# Side-chain swaps in a nanobody directed at a Smittium cytochrome b5 domain protein

The target was a cytochrome b5 heme-binding domain-containing protein from Smittium.

Target sequence: MPVASNKESGNRRLPRFARLKPGHSHLDWIKLTTSNVDLRGVDSIRPYSLEEVSKHNKRSDCWMIINNRIYNVTPYLPFHPGGKGELMRAAGKDGTQLFMEYHSWVNPHSMLKACLVGFLS

Starting nanobody, numbered sequentially along the chain: EVQLVESGGGLVRAGGSLRLSCAASLRSSYFRIDLMGWFRQDPGKEREFVAAIEWSDGRTSYPDSVKGRFTISKDNARNAVYLQMNNLKPEDTAVYYCAVWSINYLRDEVFRYWGQGTQVTVSS

Folding the sequences together gives this model.
Amino acid sequence: MPVASNKESGNRRLPRFARLKPGHSHLDWIKLTTSNVDLRGVDSIRPYSLEEVSKHNKRSDCWMIINNRIYNVTPYLPFHPGGKGELMRAAGKDGTQLFMEYHSWVNPHSMLKACLVGFLS
Amino acid sequence: EVQLVESGGGLVRAGGSLRLSCAASLRSSYFRIDLMGWFRQDPGKEREFVAAIEWSDGRTSYPDSVKGRFTISKDNARNAVYLQMNNLKPEDTAVYYCAVWSINYLRDEVFRYWGQGTQVTVSS
């Protein structure tokens, strides 16, 4: 029977979604990134070492390396479809794979360019 | 590709000034400069960040060790950056390297290039 009643999630590719607070949809994120708000949290872009990036590993101060670019993802955490805790697993580290699990057909830079803080040195 | 050529290094007494230059020769019409900067390296040590300038709006960044003494500037027409180094100290002695970063949005890649370096020596 090709449609067995065994519907357990183990055979399906389902992203895990968190319940986000009102005002934190993807559309709300786009509105925020196209506003005049400075989401970088730094005065200017510069190169950083892995050690420097690793210090930004808290929910109140979270940086992430995605495709060799460094982003301040602190303002994005409430908007992440997998929830804050999921994204924090790569806080201060390379989170390219983790991020792409939720955004496999979207260029990460197009989502996060307003948060760019620099490049790995 | 890009080729970086530094110049302006030399020997100077403490308290003196030097101006370093770095010109980028662009081999591709699609190469876009996003960030240029300077690093320095003492023998046996890792490279140290010295200065950077954003290509789009000219914002600059410096570590505390050189802030107020060093100034980075750019010339968009020449694809060049300059480092004005004032009130030089013996601890500023190092090989100074120019660097450039470029995002290739088509390939979702970041390219980084280094120059060959120029020696700065500050005698007491």

All structures and effects on binding reported here were computed from predictions of the interface, and none was measured.

## The three CDRs against the target's strands and loops

In the first round, with the binder's arginine 59 changed to glutamate and aspartate 108 to proline, predicted binding weakened sharply. Arg59, in CDR2, had lain against the target's Ser44 and hydrogen bonded to the backbone of Asp43, although it sat near the similarly charged Arg40. Asp108, in CDR3, had formed a salt bridge with the target's Arg69 and a hydrogen bond with Asn67. The variant could not be placed reliably on the target. Proline removes the charge and constrains the backbone, but the loss could not be assigned to either swap alone.

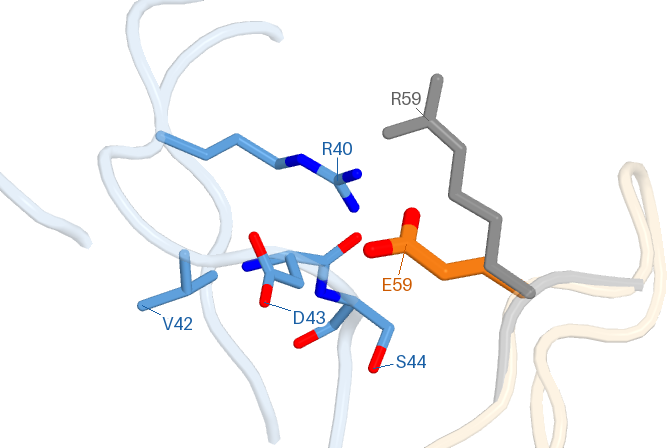
Arginine 59 to glutamate, laid onto the earlier pose near the target's Arg40, Val42, Asp43 and Ser44, with the old side chain gray, the new one orange and the target's residues blue. Only one of the repeated predictions is pictured each time, with dashes for its possible hydrogen bonds; some don't hold up in repeat predictions, and the text doesn't count them.

The second round changed leucine 35 to tryptophan, and the binder's modelled hold loosened greatly. This CDR1 leucine had nestled against the target's Ile45, Arg46 and Phe119, where two stretches of the chain come together. No dependable pose emerged with tryptophan. Its large, rigid ring probably could not fit the space that leucine had filled.

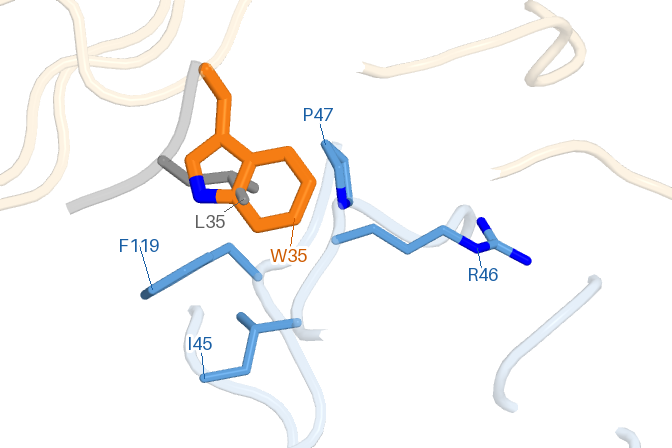
Leucine 35 to tryptophan beside the target's Ile45, Arg46, Pro47 and Phe119.

The third round evaluated aspartate 108 to alanine, and this binder was predicted to bind more weakly than the parent sequence, meaning the best design up to that point. A methyl group can make neither the salt bridge to the target's Arg69 nor the hydrogen bond to Asn67. The binder adopted another pose, with Ala108 against the target's Pro81 and Tyr102, which suggested that the aspartate had helped to fix its orientation.

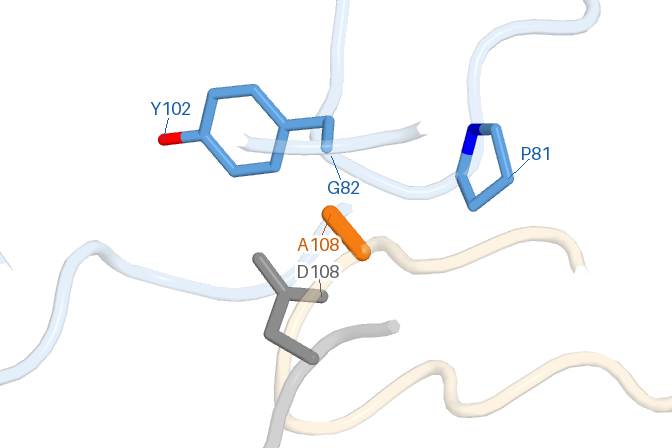
Aspartate 108 to alanine, with the old binder laid onto the new pose near the target's Pro81, Gly82 and Tyr102.

## CDR2 and the CDR3 contacts around the target's Arg69 and Ser121

Following the swap of aspartate 57 to threonine in round four, the binder was predicted to bind more strongly. Neither residue at this CDR2 position kept up any contact with the target. Elsewhere, the binder's Asp34 came to rest on the target's Phe119, while its Thr60 lost a backbone hydrogen bond to the target's Ser44. These changes did not clearly explain the gain, which may have been an indirect effect of loop shape or charge. Thr57 was carried forward in the new parent sequence.

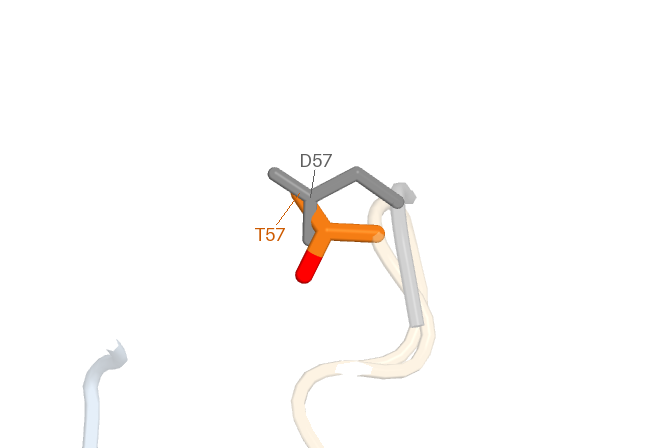
Aspartate 57 to threonine, with no target residue near enough to be drawn.

When arginine 112 was changed to glutamate in round five, the binder was expected to bind worse. This CDR3 arginine had donated a hydrogen bond to the backbone of the target's Ser121. Glutamate reverses the charge and cannot act as such a donor. The pose changed, leaving Glu112 against the target's Val106, so the original bond may have helped to hold CDR3 in place.

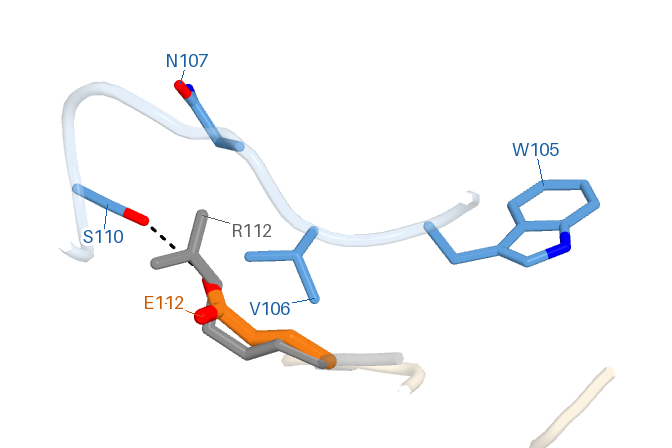
Arginine 112 to glutamate, with the old binder laid onto the new pose near the target's Trp105, Val106, Asn107 and Ser110.

Round six introduced tryptophan 101 to phenylalanine, and the result was a decline in predicted binding. Both aromatic rings at this CDR3 position lay against the target's Pro47 and Phe119, and the binder's Arg112 even gained a hydrogen bond to the backbone of the target's Leu120. The contacts therefore did not account for the decline, although the smaller ring may have covered this nonpolar surface less completely.

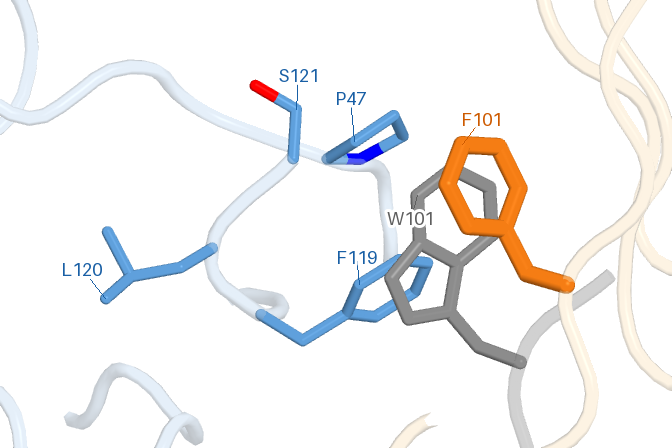
Tryptophan 101 to phenylalanine beside the target's Pro47, Phe119, Leu120 and Ser121.

With aspartate 108 changed to serine in round seven, computed binding weakened severely. The aspartate had engaged the target's Asn67 and Arg69, whereas the serine variant found no convincing pose. Serine can hydrogen bond but is short and uncharged, so polarity alone appeared insufficient here. Why it fared worse than alanine was unclear.

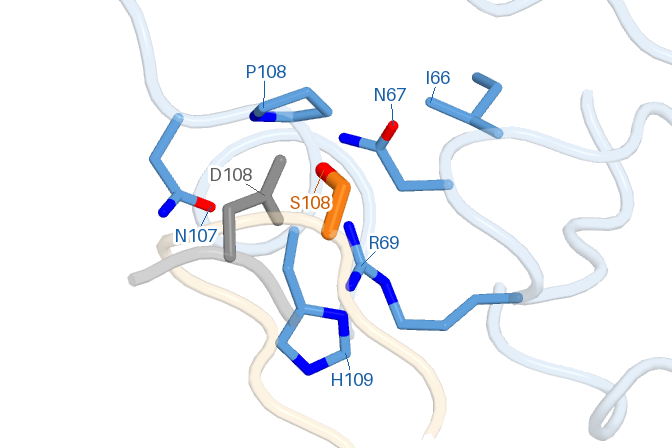
Aspartate 108 to serine, laid onto the earlier pose near the target's Asn67, Arg69, Asn107 and His109.

Once serine 61 was changed to asparagine in round eight, the modelled hold tightened. Like the serine, this CDR2 asparagine hydrogen bonded to the target's Ser44 and leaned on Arg46. The binder's Thr60 regained its backbone bond to Ser44 and its Arg112 settled against the target's Ser121, while its Glu54 lost a hydrogen bond to the backbone of the target's Ile45. The longer amide, which can both donate and accept hydrogen bonds, may have seated CDR2 better along this target loop. Asn61 joined Thr57 in the parent sequence.

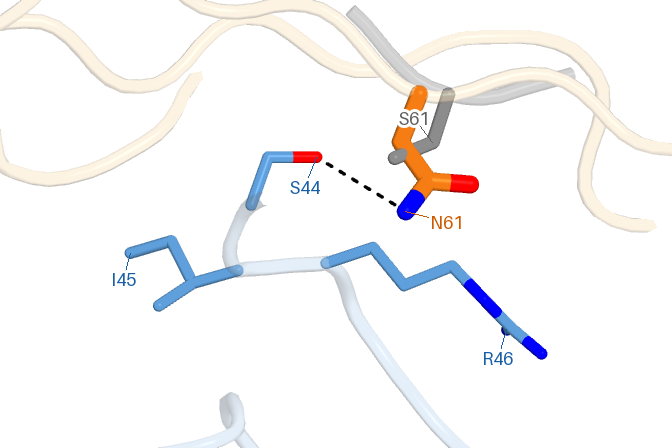
Serine 61 to asparagine beside the target's Ser44, Ile45 and Arg46.

Round nine evaluated aspartate 108 to tyrosine, and this binder was predicted to bind more weakly than the parent sequence. The salt bridge to the target's Arg69 and the hydrogen bond to Asn67 gave way to a backbone hydrogen bond with Arg69 and contact with Asn107. Tyrosine thus stayed at the site, but its neutral ring apparently did not make up for the missing charge.

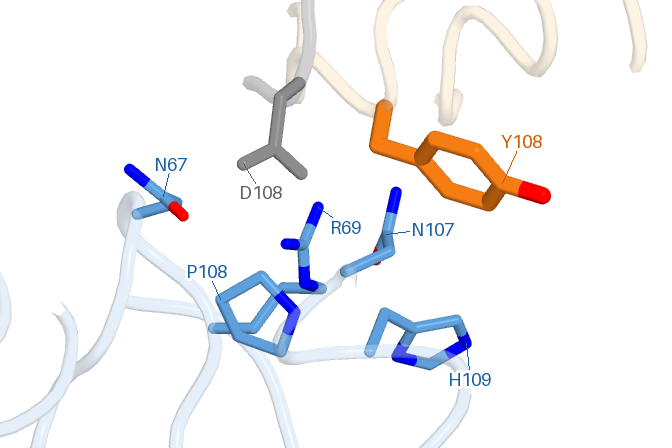
Aspartate 108 to tyrosine among the target's Asn67, Arg69, Asn107, Pro108 and His109.

## The surface around the target's Phe119 and its polar borders

Following the swaps of leucine 35 to lysine and valine 110 to glutamate in round ten, the binder was expected to bind far more weakly. Leu35 had touched the target's Ile45, Arg46, Pro47 and Phe119, while Val110, in CDR3, had touched Asn68, Arg69 and Phe119. The variant had no reliable placement. Burying charges against a largely nonpolar patch would carry a cost in lost hydration, though the share owed to each swap remained unknown.

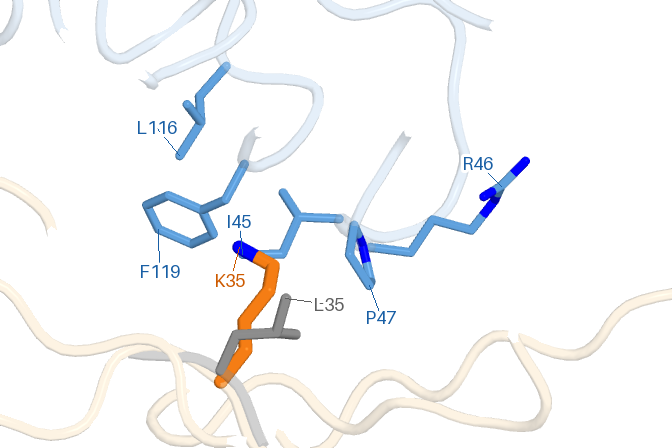
Leucine 35 to lysine, laid onto the earlier pose near the target's Ile45, Arg46, Pro47, Leu116 and Phe119.

When aspartate 34 was changed to glutamate and glutamate 54 to aspartate in round eleven, the binder was predicted to bind better. Both swaps preserved charge while altering reach. In CDR1, the longer Glu34 still rested on the target's Phe119. In CDR2, the shorter Asp54 stayed against the target's Ile45 but gave up a salt bridge that Glu54 had made with the target's Arg40.

The changes spread further. The binder's Asn61 gained a hydrogen bond to the backbone of the target's Ser44, and its Asp108 gained one to the target's Asn107. Meanwhile, its Ile103 drew away from the target's Arg69 and Phe119, and its Tyr105 from the target's His109. A small resettling of the interface was a plausible cause of the gain, but neither swap could be credited separately. Both entered the parent sequence.

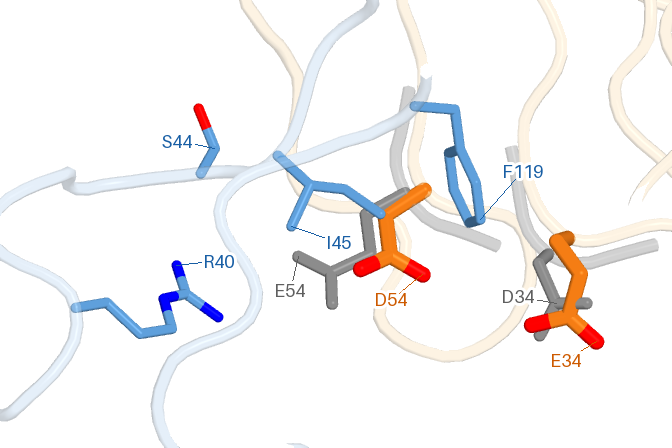
Glutamate 54 to aspartate and aspartate 34 to glutamate near the target's Arg40, Ser44, Ile45 and Phe119.

Introducing threonine 60 to glutamine in round twelve brought no appreciable shift in predicted binding. Both residues at this CDR2 position hydrogen bonded to the target's Ser44 through their backbone, which probably explained why the side chain mattered little. The parent sequence kept threonine.

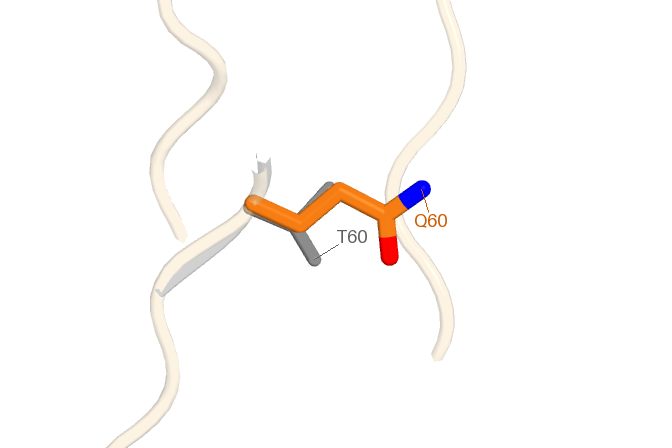
Threonine 60 to glutamine, with no target residue close enough to appear.

With aspartate 108 changed to glutamate in round thirteen, computed binding held about steady. The aspartate had formed a salt bridge with the target's Arg69 and a hydrogen bond with Asn107. Glutamate instead bonded to Arg69 through the backbone and lay against Asn107, much as tyrosine had. Since it alone among the replacements preserved predicted binding, a negative charge in this neighborhood seemed to matter more than the exact salt bridge. Aspartate was retained.

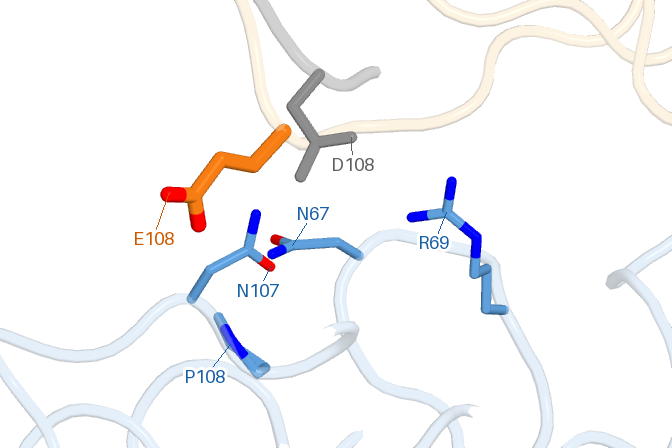
Aspartate 108 to glutamate beside the target's Asn67, Arg69, Asn107 and Pro108.

Once leucine 35 was changed to phenylalanine and aspartate 54 to glycine in round fourteen, the modelled hold loosened drastically. Leu35 had met the target's Ile45, Arg46, Pro47 and Phe119, and Asp54 had also lain against Ile45. No trustworthy pose was found. The ring may have crowded the site, and glycine removed a side chain while making CDR2 more flexible, so either swap could have been responsible.

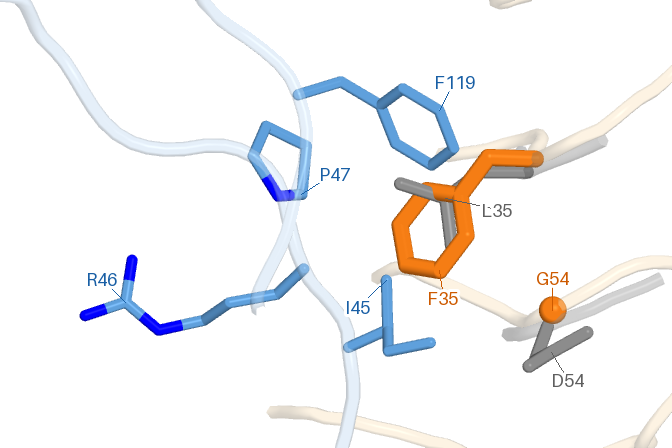
Leucine 35 to phenylalanine and aspartate 54 to glycine near the target's Ile45, Arg46, Pro47 and Phe119.

Round fifteen evaluated leucine 35 to tyrosine together with asparagine 61 to serine, and this binder was predicted to bind much more weakly than the parent sequence. Tyr35 still reached the target's Ile45 and Phe119, but no longer Arg46 or Pro47. Ser61 kept a hydrogen bond to the target's Ser44, but lost the bond to that residue's backbone and the contact with Arg46. The binder's Glu34, Ala52 and Asp54 also parted from the target's Phe119, Arg46 and Ile45, respectively. This pattern was consistent with a bulky ring wedging the surfaces apart, although undoing the earlier gain at position 61 may also have contributed.

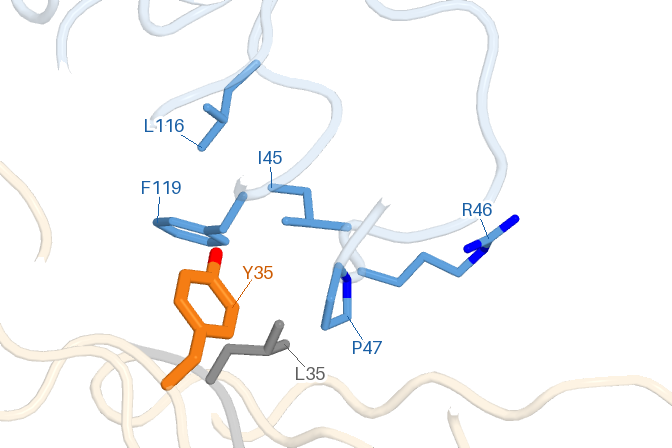
Leucine 35 to tyrosine beside the target's Ile45, Arg46, Pro47, Leu116 and Phe119.

Following the swap of arginine 112 to lysine in round sixteen, the binder was expected to bind about as strongly as before. Lysine reproduced both the hydrogen bond to the backbone of the target's Ser121 and the close contact with that residue. Set beside the glutamate result, this suggested that a long, positively charged donor suited the position. The parent sequence kept arginine.

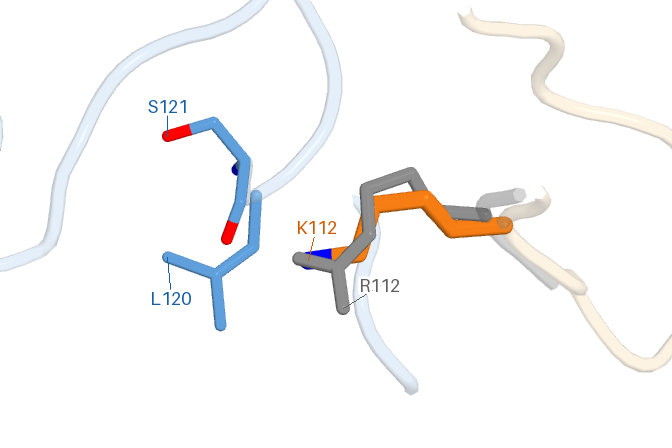
Arginine 112 to lysine beside the target's Leu120 and Ser121.

## The interface as a whole

The best design was the one from round eleven, combining aspartate 34 to glutamate, glutamate 54 to aspartate, aspartate 57 to threonine and serine 61 to asparagine. It was predicted to bind far better than the starting nanobody, and its interface was modelled with confidence.

Final sequence: EVQLVESGGGLVRAGGSLRLSCAASLRSSYFRIELMGWFRQDPGKEREFVAAIDWSTGRTNYPDSVKGRFTISKDNARNAVYLQMNNLKPEDTAVYYCAVWSINYLRDEVFRYWGQGTQVTVSS

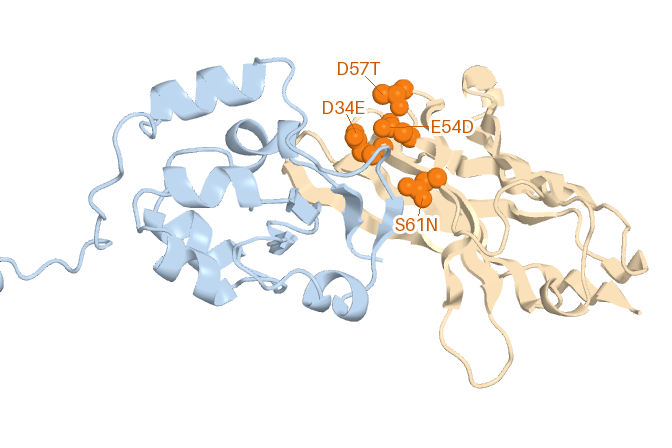
The whole final complex, with the target pale blue, the binder pale orange and the side chains that differ from the start as orange spheres.

The predictions favored close nonpolar coverage of the target's Ile45, Arg46, Pro47 and Phe119. On the binder, this meant leucine at 35 and tryptophan rather than phenylalanine at 101, the tryptophan also hydrogen bonding to the backbone of the target's Leu120. The binder's Val110, Ala52 and framework residues Phe39 and Phe49 completed this surface, though none was varied alone.

Around that center, the predictions favored an acidic residue at binder position 108 near the target's Arg69, arginine or lysine at 112 facing the target's Ser121, and asparagine at 61 alongside the target's Ser44. Threonine was preferred to aspartate at 57, and Glu34 and Asp54 were supported as a pair, while position 60 accepted threonine or glutamine. The changes to avoid, by these predictions, were a neutral residue at 108, a negative one at 112, a smaller ring at 101 and tryptophan at 35. Other aromatic rings at 35, and charges at 35 and 110, also looked unfavorable, although they were tried only in paired swaps.